User: The target is a competence protein from Bacillales: MEIKRNHIINEKTILFYGVLYKNGEIFTKVMEGDDMFLVAMTPLQFINRSLIKFGSDLKGALNSSKKLLGKNQKKYPIKISSSLDIYLFPTKSIKREDCVWFALNHVKGSRAVGVKYTNVFLNDGHMITIEMKESSFRNKWKDTQDLRDMIIYNTQHSLNILVDHKKGIHIMEVKGKYRCRMPKENKKVQENKNNL

The starting antibody Fv, numbered sequentially along its heavy (H:) and light (L:) chains, is: VH: QVQLQQSGPRLVRPSQTLSLTCAISGDSVTNGENSWNWIRQSPSRGLEWLGYTSSGAIILNDYAVSVKSRITVNPDTSRNQFTLQLNSVTPEDTALYYCARQDFNEAFQYWGQGTLVTVSS VL: QSALTQPASVSGSPGQSITISCTGTSSLVGNTKFISWYQQHPDKAPKVLLYYVTNRASGVSSRFSGSKSGNTASLTISGLQAEDQADYHCSSRVRFETRVFGGGTKLTVL

Co-folded model of the target and the binder:
């Protein structure tokens, strides 16, 4: 199995989890695209390095999720990149060795198998089985959808009115029709469509 | 020294469940460096990979598309073994069944002795 | 998923070199390093010879070598011996940790 040292979470990352490697080291086993490989760091280190690449860090991402979801829990989903639409959720407490991280966009469904297993349906008809109650899996999946929806909503409603700098016109609407008013003197009205 | 010892029935009736067991010595079924696989061999299809279990801090399974609706592979940590269950068998499931350990180099380094299973009335 | 194609049989005389081919798609052969070769004698389980296209497994003679060109991987046996008479299987990664095997090749030593 290939071992990577500088890999970053991306839009093809499906899931990952910690594995015990030689001499007690914890590496991250990653399912991505059609590939399976190791990353020479723990899952939390892998997440944090990826977040730093996108201008954030793990502490900030967890705090943001906690405040947006309003729940007191140990299993917060996190945003990696809103522009790439990458959101992750853990199956257990993020401090546990047996935690699996799923990318929201790659999970298409689930079905219970007995009382303690779940079949997880992924993109392209691929299915895996994990040891987790399906109701618990669906709760984390739903929390992650809610996090994504809240971030999309907040991003879309942060865009302000664009302004015609030459005529002082101000634009009042972010999404839809907007109206420009000419001031009696050189008032500026700005429409800002950029949302990063 | 790693050894895989298979056990299970040699004759199974159509529509029943085929159950095989692979006992492990010299390693642990919970060793997350390796995965524990079932492979079968028949004259018409040759070697056919069926599925695996990887059991360490988590249990993760994956199965061949051709059998995924009927197959289950489970670890048994208390007996240091893993099992194959193949439901609703037909004569087309008649084969020589092997268990095998897949190593980090992605090769099947250790194989069981094989169990010839006949599915017939 | 695409099958791996091997010749059904090959033959050679003692001391000769022979090559067994394994042909597939770019995803199964051309663009991957995860190709393994197995030797299987009658009534025995397969035994790994090579992994990662060229790497010999522990205890495997240097008479066994591997290569890849385009979408064809090759196992070469030099200095052919009577005990090399067996079935030979190639294998590749389909995706993740799943696998496919070639149809197998029967080697006859004359």
């Amino acid at each position: 199995m290939e071992i990577k040292r500088n890999h970053i979470i991306n839009e093809k990352t499906i899931l990952f989890y910690g594995v015990l490697y030689k001499n007690g080291e914890i590496f991250t086993k990653v399912m991505e695209g059609d590939d399976m490989f190791l990353v020479a760091m723990t899952p939390l280190q892998f997440i944090n390095r990826s977040l730093i690449k996108f201008g954030s860090d793990l502490k900030g991402a967890l705090n943001s999720s906690k405040k947006l979801l309003g729940k007191n829990q140990k299993k917060y989903p996190i945003k990696i990149s809103s522009s790439l639409d990458i959101y992750l959720f853990p199956t257990k407490s993020i401090k546990r060795e047996d935690c699996v991280w799923f990318a929201l966009n790659h999970v298409k469904g689930s079905r219970a198998v007995g009382v303690k297993y779940t079949n997880v349906f992924l993109n392209d008809g691929h299915m895996i089985t994990i040891e987790m109650k399906e109701s618990s899996f669906r709760n984390k999946w739903k929390d992650t959808q809610d996090l994504r929806d809240m971030i999309i909503y907040n991003t879309q409603h942060s865009l302000n009115i664009l302004v015609d700098h030459k005529k002082g016109i101000h634009i009042m609407e972010v999404k839809g029709k907007y109206r420009c008013r000419m001031p009696k003197e050189n008032k500026k009205v700005q429409e800002n469509k950029n949302n990063l | 020294q790693v050894q895989l010892q298979q056990s299970g029935p040699r004759l199974v009736r159509p529509s029943q469940t085929l159950s095989l067991t692979c006992a492990i010595s010299g390693d642990s079924v919970t060793n997350g460096e390796n995965s524990w696989n079932w492979i079968r061999q028949s004259p018409s299809r040759g070697l056919e990979w069926l599925g695996y279990t990887s059991s360490g801090a988590i249990i993760l399974n994956d199965y061949a598309v051709s059998v995924k609706s009927r197959i289950t592979v489970n670890p048994d940590t208390s007996r240091n073994q893993f099992t194959l269950q193949l439901n609703s068998v037909t004569p087309e499931d008649t084969a020589l069944y092997y268990c095998a350990r897949q190593d980090f180099n992605e090769a099947f380094q250790y194989w069981g002795q094989g169990t010839l299973v006949t599915v017939s009335s | 998923q695409s099958a791996l194609t091997q010749p059904a049989s090959v033959s050679g005389s003692p001391g000769q070199s022979i090559t067994i081919s394994c042909t597939g798609t770019s995803s199964l052969v051309g663009n991957t390093k995860f190709i393994s070769w197995y030797q299987q004698h009658p009534d025995k389980a397969p035994k790994v010879l090579l992994y990662y296209v060229t790497n010999r497994a522990s205890g495997v003679s240097s008479r066994f070598s591997g290569s890849k060109s385009g979408n064809t991987a090759s196992l070469t046996i030099s200095g052919l011996q009577a005990e090399d008479q067996a079935d030979y299987h190639c294998s590749s990664r389909v995706r993740f940790e799943t696998r496919v095997f070639g149809g197998g090749t029967k080697l006859t030593v004359l």

Advisor: All structures and outcomes here come from computation rather than experiment.

User: H:N61 grazes the target's I128 and T129, while L:F96 nestles among target residues including M31, D34, M36 and H126. Would H:N61L with L:F96N hurt how this binder sticks?

Advisor: Yes, it's predicted to hurt badly. No reliable pose emerges, so the new contacts are unknown. Losing the broadly packed aromatic ring is a plausible cause, though H:N61L may contribute. The start remains the reference.

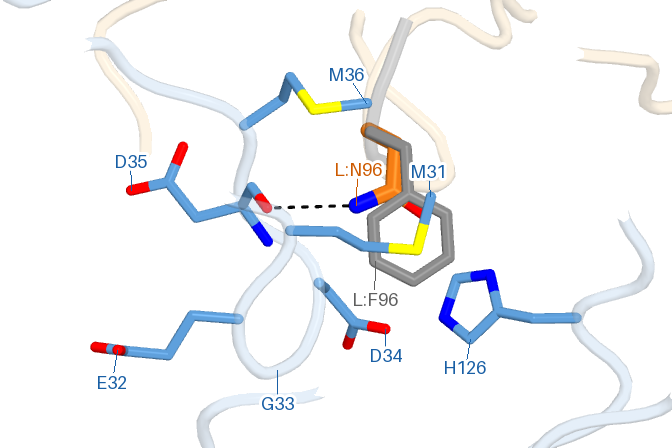
L:F96N is shown with the old side chain gray, the new one orange, and target residues including M31, D34, M36 and H126 blue. Dashes in these pictures mark polar contacts in a single prediction; the text counts only contacts that most of the models share.

User: H:A57 rests against target D98, and L:R95 against target D34. Briefly: H:A57Y plus L:R95N, and binding?

Advisor: They impair it severely in the prediction, again leaving no trustworthy pose. Tyrosine may be too bulky for alanine's place, or the acidic loop around D34 may favor arginine.

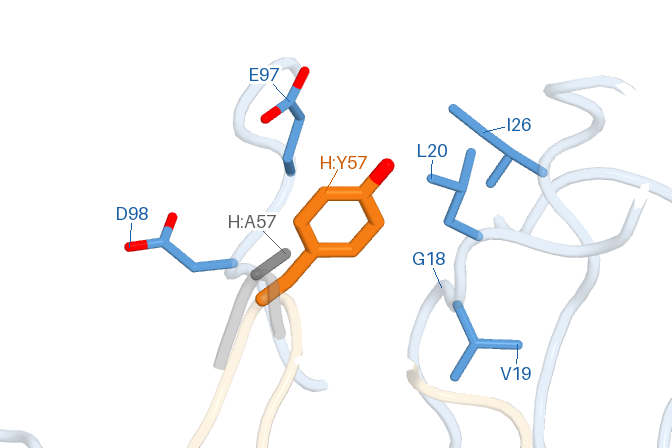
H:A57Y is shown with target V19, L20, E97 and D98.

User: H:E33 brushes target L20, Y21 and K22, and H:F104 lies against M1, Y21 and L38. For binding, is the H:E33L, H:F104L variant an upgrade or a downgrade?

Advisor: A large predicted upgrade, and it becomes the reference. H:L33 settles against V19 and Y21, H:L104 keeps its packing and backbone hydrogen bond with M1, and the H:G32 backbone now bonds to K29. Leucine probably suits that hydrophobic strand surface better than glutamate, but neither edit is tested alone.

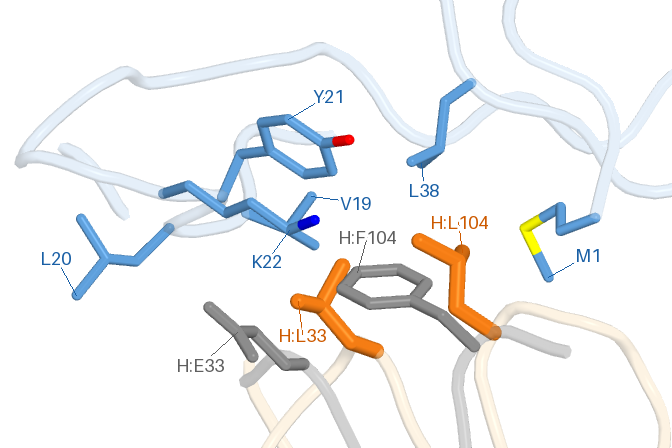
H:F104L and H:E33L are shown with target M1, V19, Y21 and L38.

User: H:E106 hydrogen-bonds to the M1 backbone, and L:E97 forms a salt bridge with K29. Tell me what H:E106Q with L:E97Q does to affinity.

Advisor: It leaves predicted affinity about unchanged, so the reference stays. Both polar links go, but the glutamines still touch M1 and M36, respectively. A new salt bridge from L:R95 to D124, and H:L60 packing against M36, may compensate.

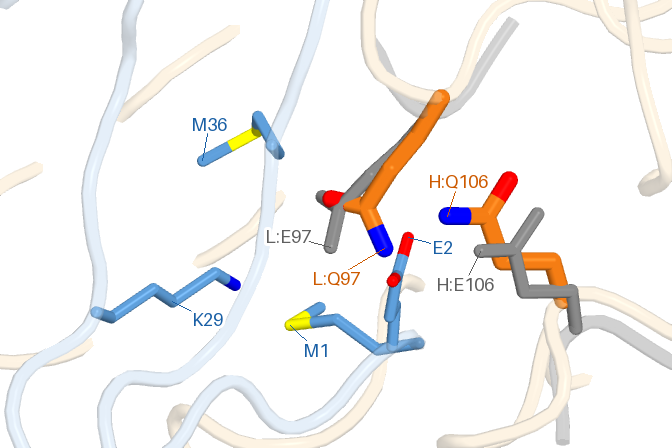
L:E97Q and H:E106Q are shown with target M1, E2, K29 and M36.

User: H:L60 contacts M31 and I128, and L:Y52 hydrogen-bonds to the M1 backbone. Would H:L60V with L:Y52F strengthen the grip?

Advisor: No, modelled binding stays roughly where it was, and neither edit is kept. Valine holds on to I128 alone, and phenylalanine only skims M1. Neither leucine's extra reach nor the tyrosine hydroxyl appears essential.

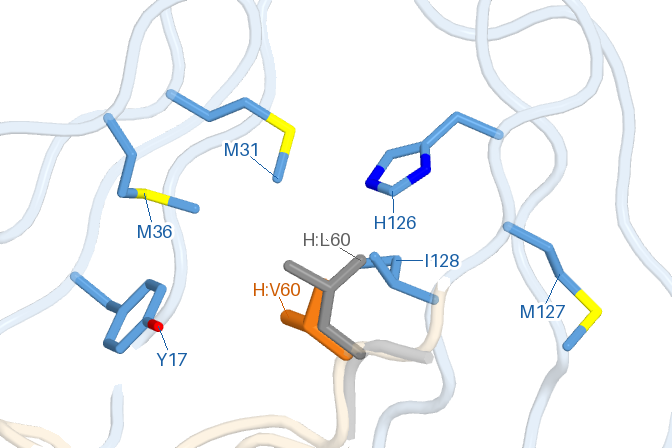
H:L60V is shown with target Y17, M31, M36 and I128.

User: H:L33 sits against V19 and Y21, and L:Y52 has its bond to M1. Would H:L33P with L:Y52W make the binder better?

Advisor: Probably not; it looks worse. Proline makes only glancing contacts with M1, V19, L20 and K29, while tryptophan leans on E2 without the hydrogen bond. Since the previous variant tolerates losing that bond, lost leucine packing, proline's rigidity or tryptophan's bulk seems a likelier cause.

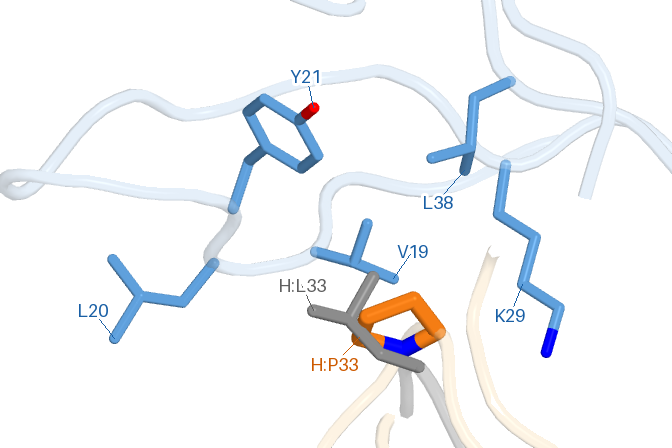
H:L33P is shown with target V19, L20, Y21 and K29.

User: Neither H:S55 nor H:D103 touches the target consistently. Would H:S55V with H:D103V hurt how the binder sticks?

Advisor: No, it's predicted to help, actually, and both edits join the reference. H:V55 makes no lasting contact and H:V103 only grazes M1, so direct contacts don't explain the gain. The effect may be indirect: H:L104 moves from M1 onto K29 and M36, while H:L33 picks up M1.

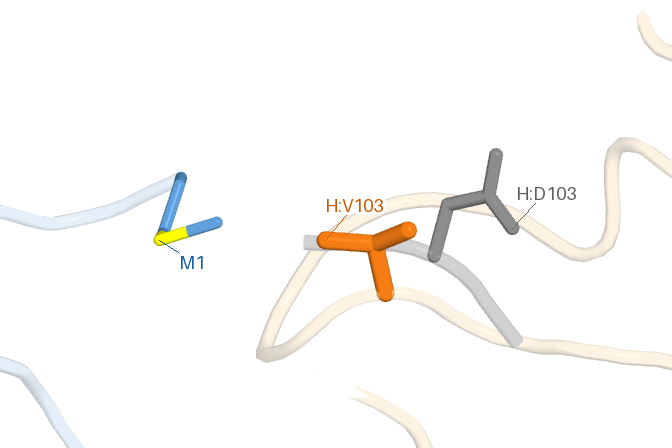
H:D103V is shown with target M1.

User: The H:G32 backbone bonds to K29, and L:R93 forms a salt bridge with D35. Briefly: H:G32Y plus L:R93F, and binding?

Advisor: They sharply impair predicted binding. Tyrosine keeps the K29 bond, lies along V19, L20 and Y21, and hydrogen-bonds to that strand's backbone. However, L:F93 has no stable partner, H:L33 loses Y21, H:L104 loses K29, and L:R95 loses a salt bridge to D34. The lost charge pairing and disturbed neighbors probably outweigh tyrosine's additions.

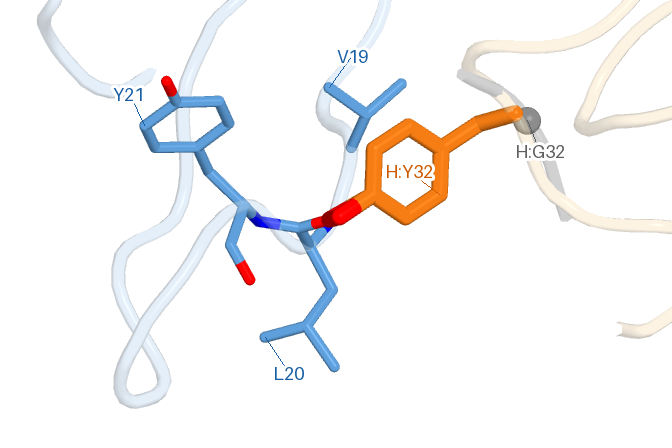
H:G32Y is shown with target V19, L20 and Y21.

User: H:L104 fits against K29, M36, F37 and L38, while L:F34 scarcely reaches E2. Is the H:L104N, L:F34K variant an upgrade or a downgrade for binding?

Advisor: Neither; the prediction is a sideways move, and the reference holds. Asparagine retains only L38, but lysine pairs with D35 and bonds to the M36 backbone, and H:N105 also bonds to D35. These polar gains may offset the lost packing.

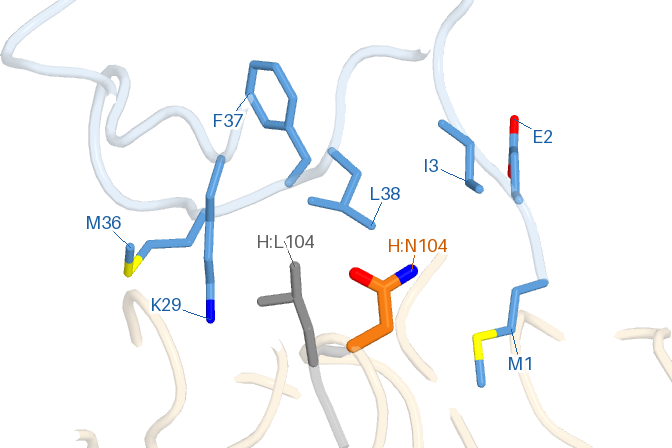
H:L104N is shown with target K29, M36, F37 and L38.

User: H:N61 lightly touches M127, and H:L104 occupies that same patch around M36. Tell me what H:N61T with H:L104D does to affinity.

Advisor: It lowers predicted affinity. Threonine brushes M127 much as asparagine does, but aspartate leaves the patch for M1. A carboxylate is costly to bury against nonpolar side chains, and here there is no added lysine to compensate, so H:L104D is the likelier cause.

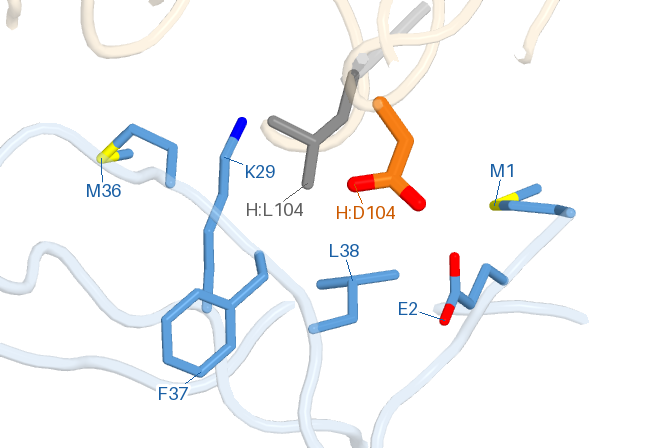
H:L104D is shown with target M1, K29, M36, F37 and L38.

User: L:F96 contacts M31, D34, D35, M36 and H126, and H:N61 still skims M127. Would H:N61S with L:F96Y strengthen the grip?

Advisor: No, computed binding stays about level, so neither is carried forward. Serine has no regular contact. Tyrosine keeps most of the ring's packing and the backbone bond with D34, giving up M36 and adding a hydrogen bond to G33. Either aromatic ring seems to fit.

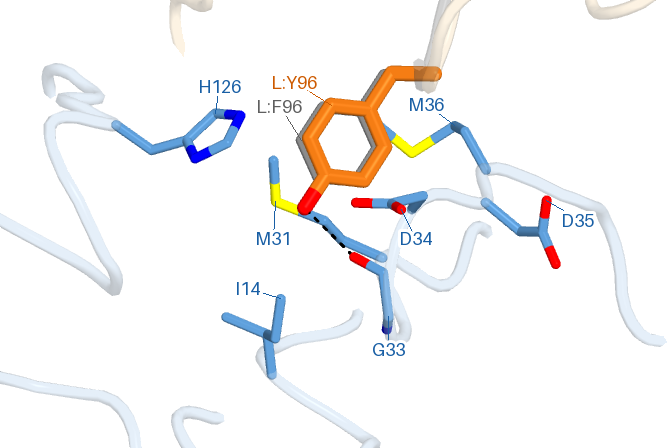
L:F96Y is shown with target M31, G33, D34, D35 and H126.

User: L:F34 just grazes E2, and L:T98 has no persistent contact. Would L:F34Q with L:T98S make the binder better?

Advisor: Probably, yes, and this variant becomes the reference. Neither new residue engages the target steadily. H:S54 gains a hydrogen bond to K29, while L:K33 loses its salt bridge to E2 and L:R95 its polar links to D34 and H126. These contacts don't clearly explain the improvement.

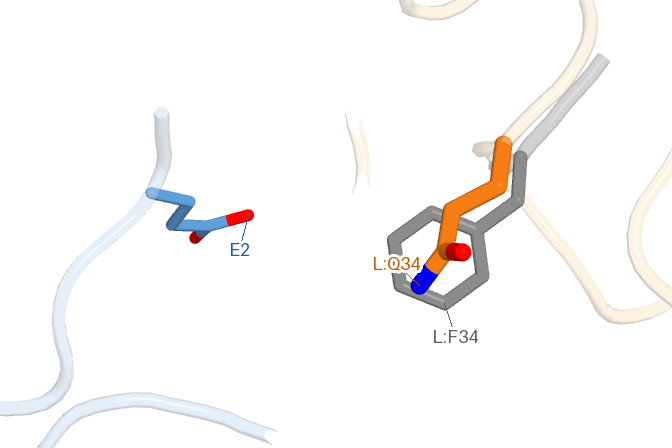
L:F34Q is shown with target E2.

User: H:L60 rests on M31 and I128, and L:E97 pairs with K29. Would H:L60I with L:E97R hurt how the binder sticks?

Advisor: Yes, it's predicted to hurt a great deal. Isoleucine keeps I128 and trades M31 for M36, while arginine puts a positive charge beside K29. H:S54 loses its K29 bond, and H:L104 slips off K29 and M36. Repulsion is the likely reason, since the variant with neutral L:Q97 is tolerated.

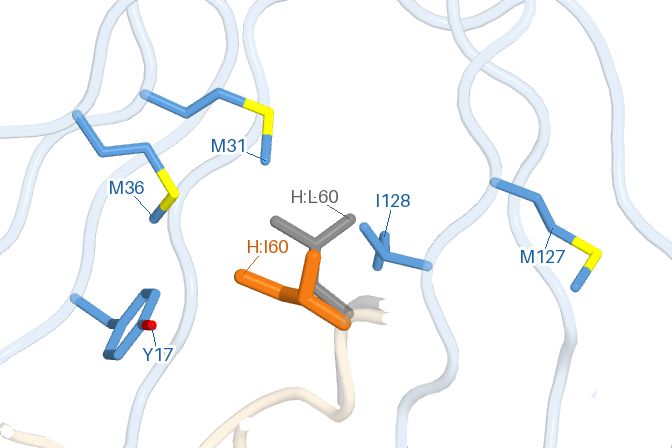
H:L60I is shown with target M31, M36 and I128.

User: H:L33 now lies against Y21 and L38, and H:A57 against Y17 and D98. For binding, is the H:L33W, H:A57R variant an upgrade or a downgrade?

Advisor: A predicted downgrade. Both positions keep their partners, tryptophan adds M1 and V19, and arginine bonds to the backbone of the target's E97. Yet H:S54 loses K29, H:L104 loses F37, and H:E106 loses its packing against M1. The larger side chains may nudge the surrounding interface out of place.

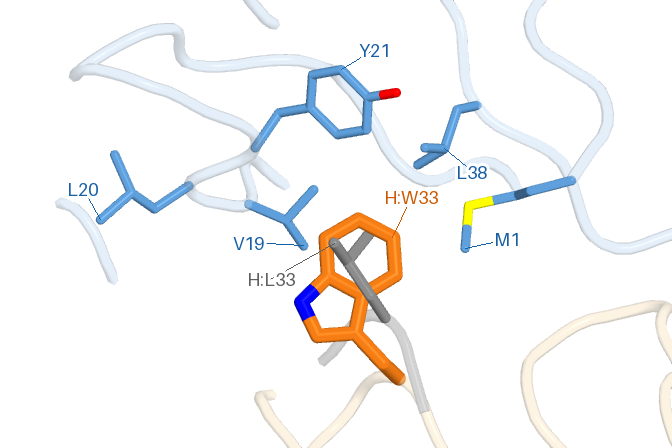
H:L33W is shown with target M1, V19, Y21 and L38.

User: Which design ranks best overall?

Advisor: The one carrying H:E33L, H:S55V, H:D103V, H:F104L, L:F34Q and L:T98S. It is predicted to bind far better than the start, with a confidently modelled interface.

Its sequence is: VH: QVQLQQSGPRLVRPSQTLSLTCAISGDSVTNGLNSWNWIRQSPSRGLEWLGYTSVGAIILNDYAVSVKSRITVNPDTSRNQFTLQLNSVTPEDTALYYCARQVLNEAFQYWGQGTLVTVSS VL: QSALTQPASVSGSPGQSITISCTGTSSLVGNTKQISWYQQHPDKAPKVLLYYVTNRASGVSSRFSGSKSGNTASLTISGLQAEDQADYHCSSRVRFESRVFGGGTKLTVL

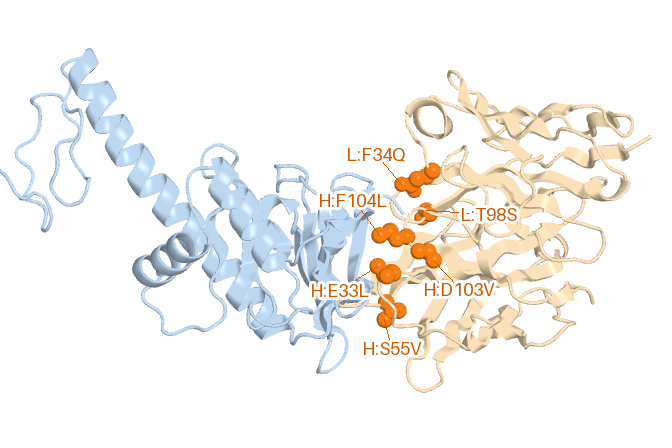
The whole final complex is shown with the target pale blue, the binder pale orange, and side chains that differ from the start as orange spheres.

User: What does this target want from a binder?

Advisor: The predictions favor medium-sized hydrophobic side chains on the target's strands: H:L33 against Y21 and L38, H:L104 against M36, F37 and L38, and leucine or valine at H:60 against I128. The unedited H:I58 covers the patch around Y17 and I128, while H:I59 pairs its backbone with T129.

They also favor an aromatic ring at L:96, arginines at L:93 and L:95 facing the acidic D34 and D35, and glutamate or glutamine at L:97 near K29. Positions with little direct contact appear to matter too, with valines preferred at H:55 and H:103, and glutamine and serine at L:34 and L:98.

They disfavor positive charge beside K29, aspartate at H:104, proline at H:33, and extra bulk at H:32, H:33 or H:57, even when it adds contacts. Because every variant pairs edits, each single-position preference remains an inference.